The target is PTS sugar transporter subunit IIA from Streptococcus pneumoniae.

Target sequence: MNNLSLVLMDISVQNRQEAYKELANQISLLVSEDTEKIEELLYYRERQGSIEVAKGVLLPHCEGNFQHHVLVITRLKSPIREWSKDIQCVDLIIGLAIAVSQDKSCIKTLMRRLADESFINQLKQLTKEELREIIYGNQRYS

Starting minibinder: SAADEAVDYLERRGVVDPDLAARTRHAARTMPPEHIREVVRRGFREGKPAQEVLQLLWINAILAPGNYRRIFQ

Backbone model:
Amino acid sequence: MNNLSLVLMDISVQNRQEAYKELANQISLLVSEDTEKIEELLYYRERQGSIEVAKGVLLPHCEGNFQHHVLVITRLKSPIREWSKDIQCVDLIIGLAIAVSQDKSCIKTLMRRLADESFINQLKQLTKEELREIIYGNQRYS
Amino acid sequence: SAADEAVDYLERRGVVDPDLAARTRHAARTMPPEHIREVVRRGFREGKPAQEVLQLLWINAILAPGNYRRIFQ
């Protein structure tokens, strides 16, 4: 995880546009990119196919010549009820900026963990400090 | 569809998580069929069990939709 920055947010936003603006702002601050460019990349990815990785859990993501990967975990106190025509309720947004020229083994590890519903439940329930430990540290699982 | 055929094949090859299988059928519908087949073939050539090949197919469906040349391994 040496090339991955982590942002953890517990916020409320009203809709997809507000969510993407906040996500793009966080990514752009960490990788020194134009916020509008990041926002456009996020919309571009969503046009390519579904970003829903579990019920109500989205993985909006983009790729670029960033200095490192960025993971932004956003937990919504009030779910977004109409994200899009096909996505009616969102309570967890896992934003991911992929640095195309960097090692991606941490991205593969993250995706394997997201395949497991128990990990998604941990993302919703754990404290920010516990999430940092799980994402950056070696944790034992049963 | 090629996605459904691939997941059906994985379910026949070994024990897989049914929830991930369902999510993979949905996510992989936008993948080119050639990409789906290559992910599956390469996974088994490398000796991976069906569950791990299913995970890789899902990862490729989510992170590389429509990008035939990129295969996350």

All structures and binding effects here come from computation rather than experiment.

Problem: Binder L20, in helix 2, rests on target A115, while binder E52, in helix 4, grazes target R112. True or false: L20->I/E52->H strengthens predicted binding.

Solution: False; predicted binding gets weaker. The binder shifts, I20 has no steady contact, and H52 lies against target A115 and D116. Binder R23 loses its hydrogen bonds to the target backbone, a plausible cost.

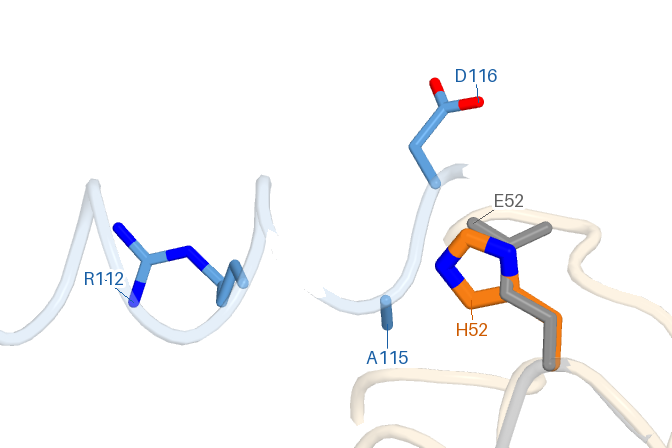
Binder E52->H near target R112, A115 and D116, with the old side chain gray, the new one orange and target residues blue. Only one of the repeated predictions is pictured each time, with dashes for its possible hydrogen bonds; the text follows the consensus of the predictions, so the two can differ.

Problem: Binder loop residue D17 brushes target A115, and binder R23, in helix 2, hydrogen-bonds to the backbone of target V53 and A115. Does the D17->I/R23->Y variant hold on more tightly?

Solution: Seemingly not; its predicted grip loosens greatly. I17 makes no lasting contact, and Y23 only skims target D86. Tyrosine probably cannot replace arginine's multiple hydrogen-bond donors, though both mutations may matter.

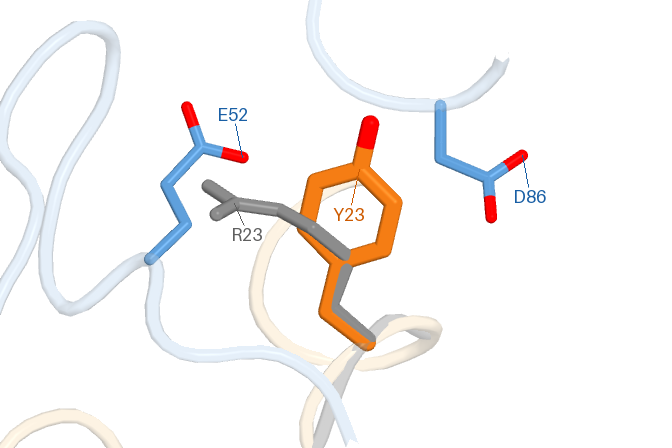
Binder R23->Y with target E52 and D86.

Problem: Binder L63, in helix 4, packs against target H61 and M111, and binder R70, in helix 5, forms a salt bridge with target E63. Does L63->N/R70->K enhance binding?

Solution: No, it sharply reduces predicted binding, and no reliable bound arrangement emerges. Lysine keeps the positive charge, so the likelier cause is polar asparagine in a greasy site.

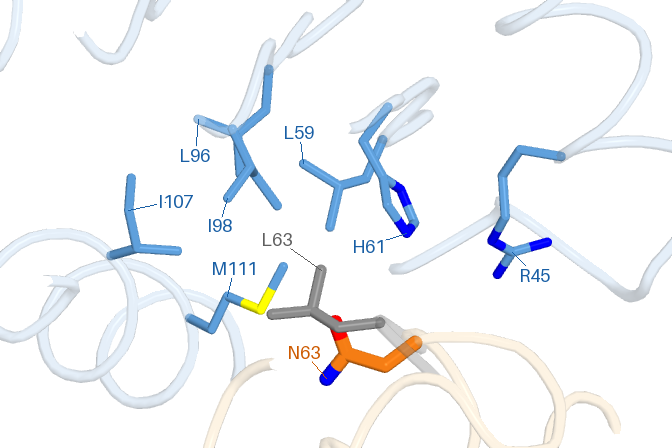
Binder L63->N amid target residues including H61, I107 and M111.

Problem: Binder L20 leans on target A115. Binder I62, in helix 4, sits against target V53 and M111, its backbone hydrogen-bonding to target R45 and H61. Should L20->M/I62->E be considered a downgrade from the running best?

Solution: Yes, a large predicted downgrade, with no convincing placement on the target. Burying glutamate among nonpolar side chains is probably costly, though its effect is not separated from methionine's.

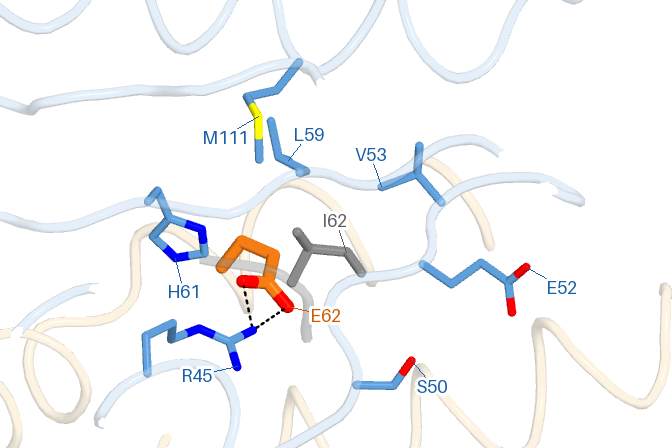
Binder I62->E with target R45, V53, H61 and M111.

Problem: Binder I62 spans target V53 and M111. True or false: I62->V alone strengthens predicted binding.

Solution: False; predicted binding is essentially unchanged. V62 keeps target V53 and the backbone bond to target R45, but gives up target M111 and H61. Binder D19 and I71 pick up packing on target E117 and K104, respectively, perhaps compensating. The starting design remains the running best.

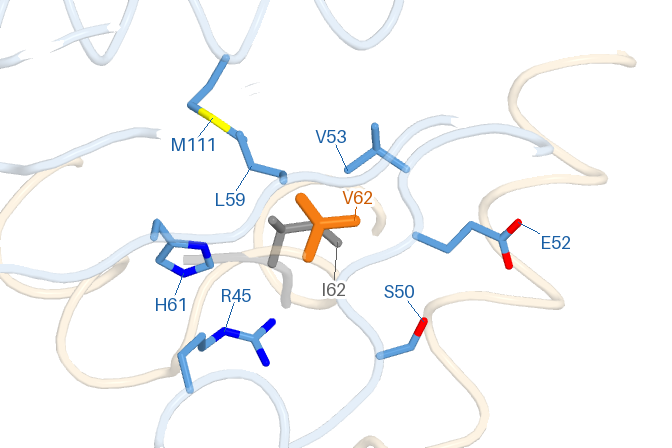
Binder I62->V with target R45, V53, H61 and M111.

Problem: Binder I59, in helix 4, touches target M111, and binder R70 pairs with target E63. Does the I59->V/R70->F variant hold on more tightly?

Solution: Seemingly not; its modelled grip loosens. V59 still reaches target M111, while F70 trades the salt bridge for packing on target K104. An aromatic ring may suit these charged surroundings poorly, but neither mutation is tested alone.

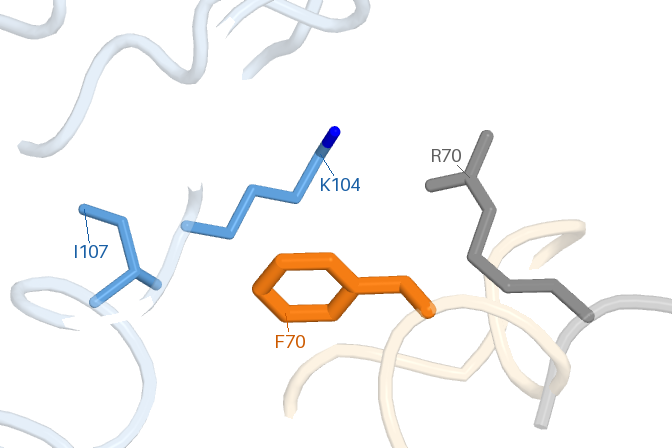
Binder R70->F with target K104 and I107.

Problem: Binder W58, in helix 4, covers target V53, M111, L114 and A115. Does W58->Y enhance binding?

Solution: No, predicted binding falls steeply. Y58 leaves that patch and hydrogen-bonds to the backbone of target E52. The binder moves, and its L20 and R23 lose contacts. The hydroxyl plausibly favors a polar partner over this hydrophobic surface.

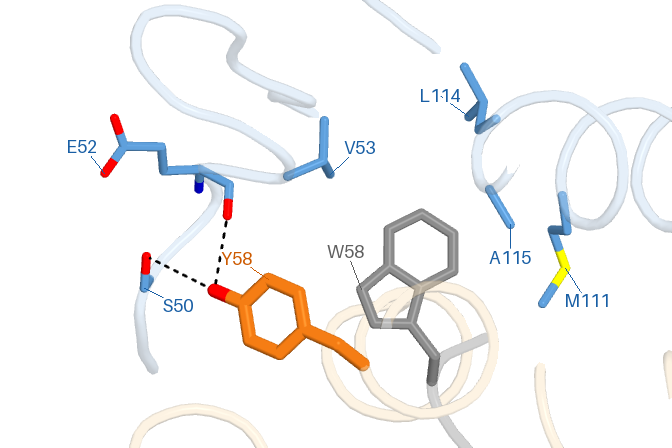
Binder W58->Y with target E52, V53, M111, L114 and A115.

Problem: Binder I59 contacts target M111, and binder R70 bridges to target E63. Is I59->S/R70->K a downgrade from the running best?

Solution: No, essentially a lateral move in the prediction. S59 still meets target M111, K70 finds no steady partner, and binder Q55 gains packing on target R112. The salt bridge thus looks dispensable, which casts more suspicion on L63->N in the earlier pairing with R70->K.

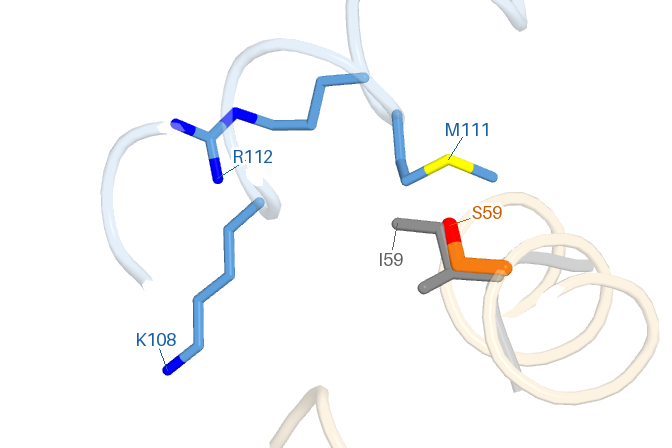
Binder I59->S with target K108, M111 and R112.

Problem: Binder I59 and L63 both press on target M111, and L63 also meets target H61. True or false: I59->F/L63->T strengthens predicted binding.

Solution: False; predicted binding gets much weaker. F59 keeps the contact, but T63 only grazes target R45, H61 and M111. Binder W58 loses target M111, and binder I62 its bond to target H61. Threonine may underfill the site, or phenylalanine may crowd its neighbors.

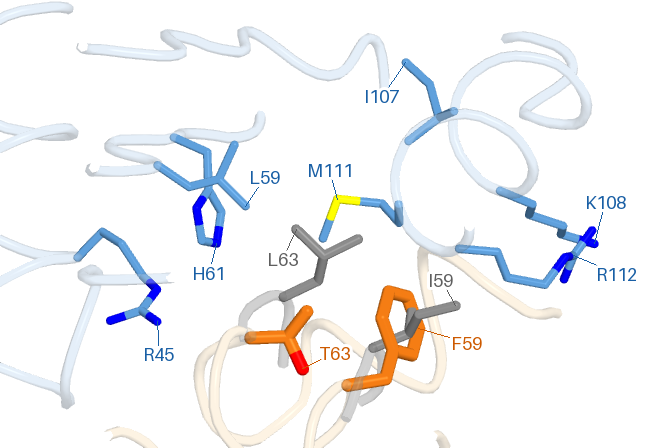
Binder I59->F/L63->T with target R45, H61, M111 and R112.

Problem: Binder M31, in a loop, has no steady target contact, while binder W58 lies across target V53, M111, L114 and A115. Does the M31->Q/W58->F variant hold on more tightly?

Solution: Seemingly yes; its predicted grip tightens, and it becomes the running best. Q31 stays uninvolved, and F58 packs on target V53 and A115. Binder H26 gains a hydrogen bond to target E52, and binder D19 and I59 gain packing on target E117 and R112, respectively. A smaller ring without tyrosine's hydroxyl may let the helices settle better, although Q31 could contribute.

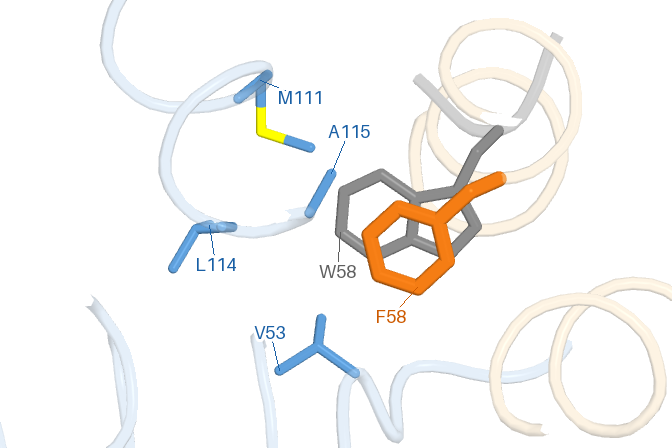
Binder W58->F with target V53, M111, L114 and A115.

Problem: Binder D19, in helix 2, packs against target E117 despite their shared negative charge. Does D19->A enhance binding?

Solution: No, it reduces predicted binding. A19 scarcely reaches target E117, and binder I62 and L63 lose packing on target I51 and H61, respectively. The lost contacts apparently outweigh any relief from repulsion.

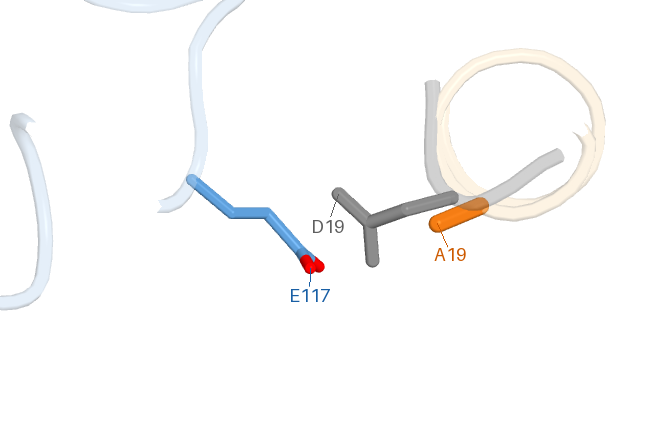
Binder D19->A beside target E117.

Problem: Binder Q55, in helix 4, hydrogen-bonds to target R112 and touches target A115. Binder I71, in helix 5, rests on target K104 and I107. Should Q55->R/I71->V count as a downgrade?

Solution: Yes, a predicted downgrade. R55 gains a salt bridge with target D116 and bonds to the backbone of target R112, but brings positive charge close to that arginine. V71 packs on target I107 and K108. Repulsion is a reasonable suspect, though the shorter valine may share the blame.

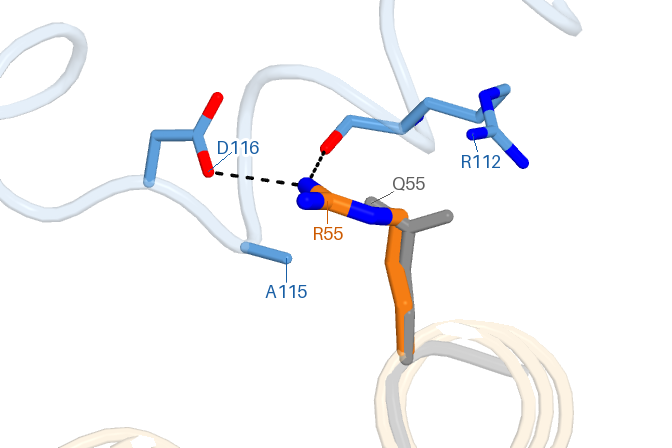
Binder Q55->R with target R112, A115 and D116.

Problem: In the running best, binder E52 forms a salt bridge with target R112, and binder F58 sits on target V53 and A115. True or false: E52->Q/F58->I strengthens predicted binding.

Solution: False; predicted binding weakens. The binder shifts, Q52 lies on target A115 and D116, and I58 barely reaches target E52 and V53. Losing the charge, the ring or both probably unseats helix 4. The earlier variant carrying E52->H shifts similarly, hinting that the acid helps position the binder.

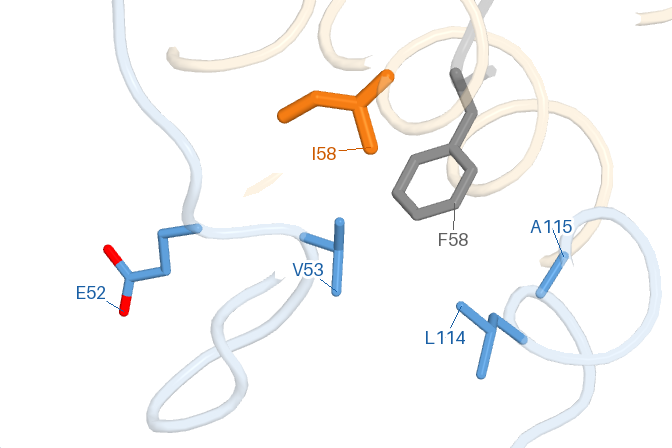
Binder F58->I with target E52, V53, L114 and A115.

Problem: Binder L20 touches target A115, and binder R23 now hydrogen-bonds to the backbone of target V53, L114 and A115. Does the L20->E/R23->L variant hold on more tightly?

Solution: Seemingly not; its predicted grip is far looser, with no dependable docking position. Leucine's side chain cannot donate hydrogen bonds, and glutamate replaces a nonpolar contact with charge, so either could be responsible.

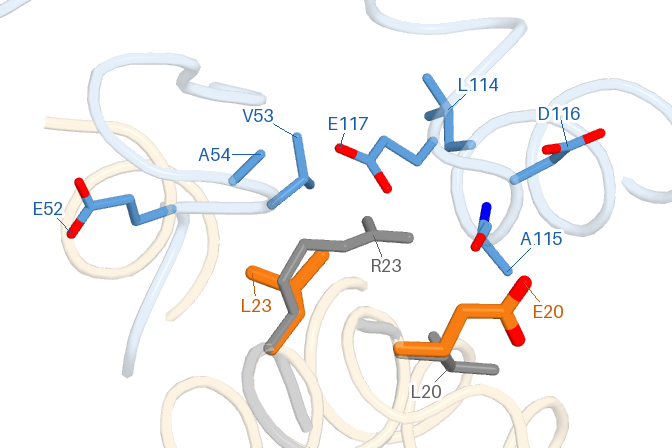
Binder L20->E/R23->L with target V53, L114, A115 and E117.

Problem: Binder H35, in helix 3, makes no steady target contact, and binder Q55 hydrogen-bonds to target R112. Does H35->N/Q55->E enhance binding?

Solution: Yes, it enhances predicted binding and becomes the running best. N35 stays clear of the target, while E55 forms a salt bridge with target R112 and keeps touching target A115. Charge pairing is the likely benefit, consistent with the poorer variant carrying arginine here, though an effect of N35 is not excluded.

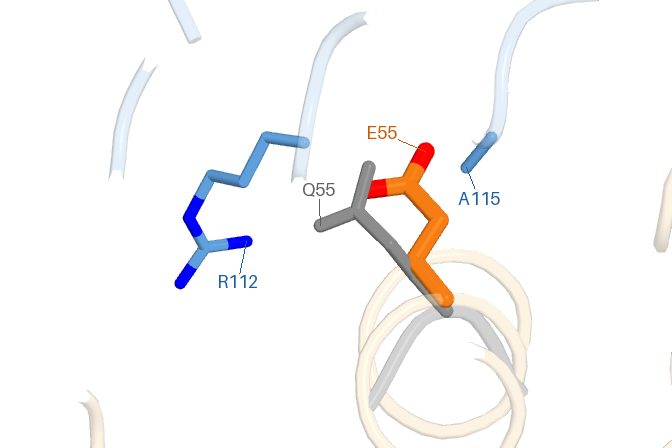
Binder Q55->E with target R112 and A115.

Problem: Binder R23 bonds to the backbone of target V53, L114 and A115, and binder E52 pairs with target R112. Is R23->I/E52->D a downgrade from the running best?

Solution: Yes, a severe predicted downgrade, leaving no credible complex. Aspartate keeps the charge with less reach, whereas isoleucine removes the side-chain hydrogen bonds entirely. All replacements of binder R23 fare very poorly, which implicates it, although each comes with a second mutation.

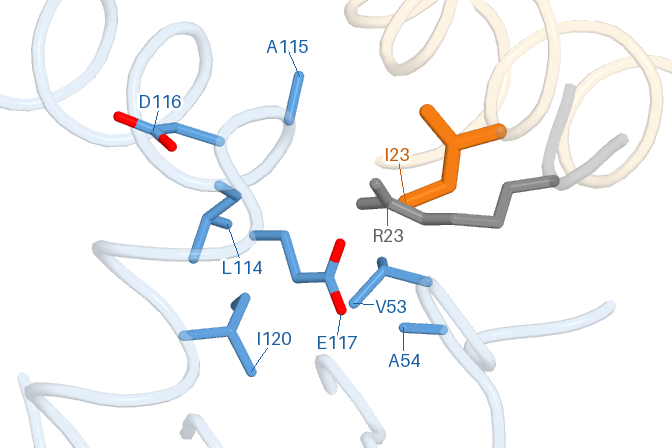
Binder R23->I with target V53, A54, L114 and A115.

Problem: Binder A64, in the loop after helix 4, lightly touches target R45 and H61. True or false: A64->G strengthens predicted binding.

Solution: True, predicted binding improves, and the mutation is kept. G64 itself only brushes target R45. However, the backbone of binder A61 gains a hydrogen bond to target R45, and that of binder L63 takes over from I62 in bonding to target H61. Glycine's flexibility probably lets the helix end present its backbone more favorably.

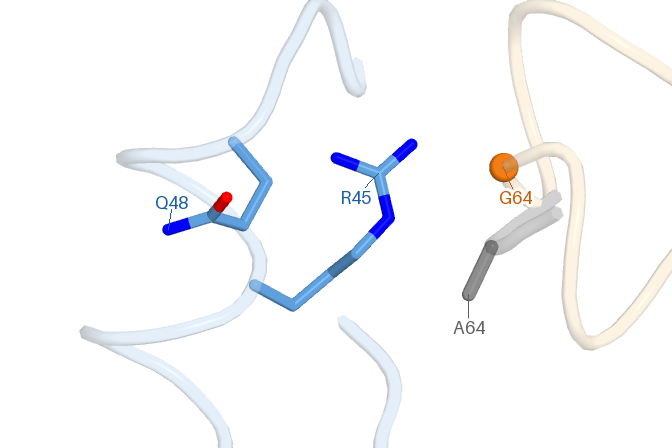
Binder A64->G with target R45 and Q48.

The best design overall carries M31->Q/H35->N/Q55->E/W58->F/A64->G. It is predicted to bind far better than the start, with a confidently modelled interface.

Final sequence: SAADEAVDYLERRGVVDPDLAARTRHAARTQPPENIREVVRRGFREGKPAQEVLELLFINAILGPGNYRRIFQ

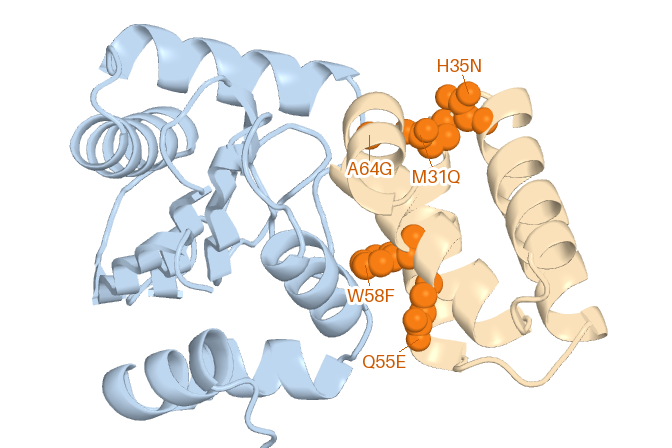
The final complex, with the target pale blue, the binder pale orange and side chains that differ from the start as orange spheres.

Against this target, the predictions favor a nonpolar face on binder helix 4 covering target V53, M111 and A115: phenylalanine at 58, isoleucine or valine at 62, and leucine at 63. Position 59 tolerates a small residue, and the salt bridge from 70 appears optional.

Around that core, they favor binder R23 bonding to the target backbone, L20 on target A115, and D19 retained beside target E117. They also favor glutamates at binder 52 and 55 facing target R112, and glycine at 64, where the neighboring backbone meets target R45 and H61. They disfavor tyrosine at 58 and, on the evidence of paired mutations, replacing R23, placing polar residues at 62 or 63, or adding positive charge at 55.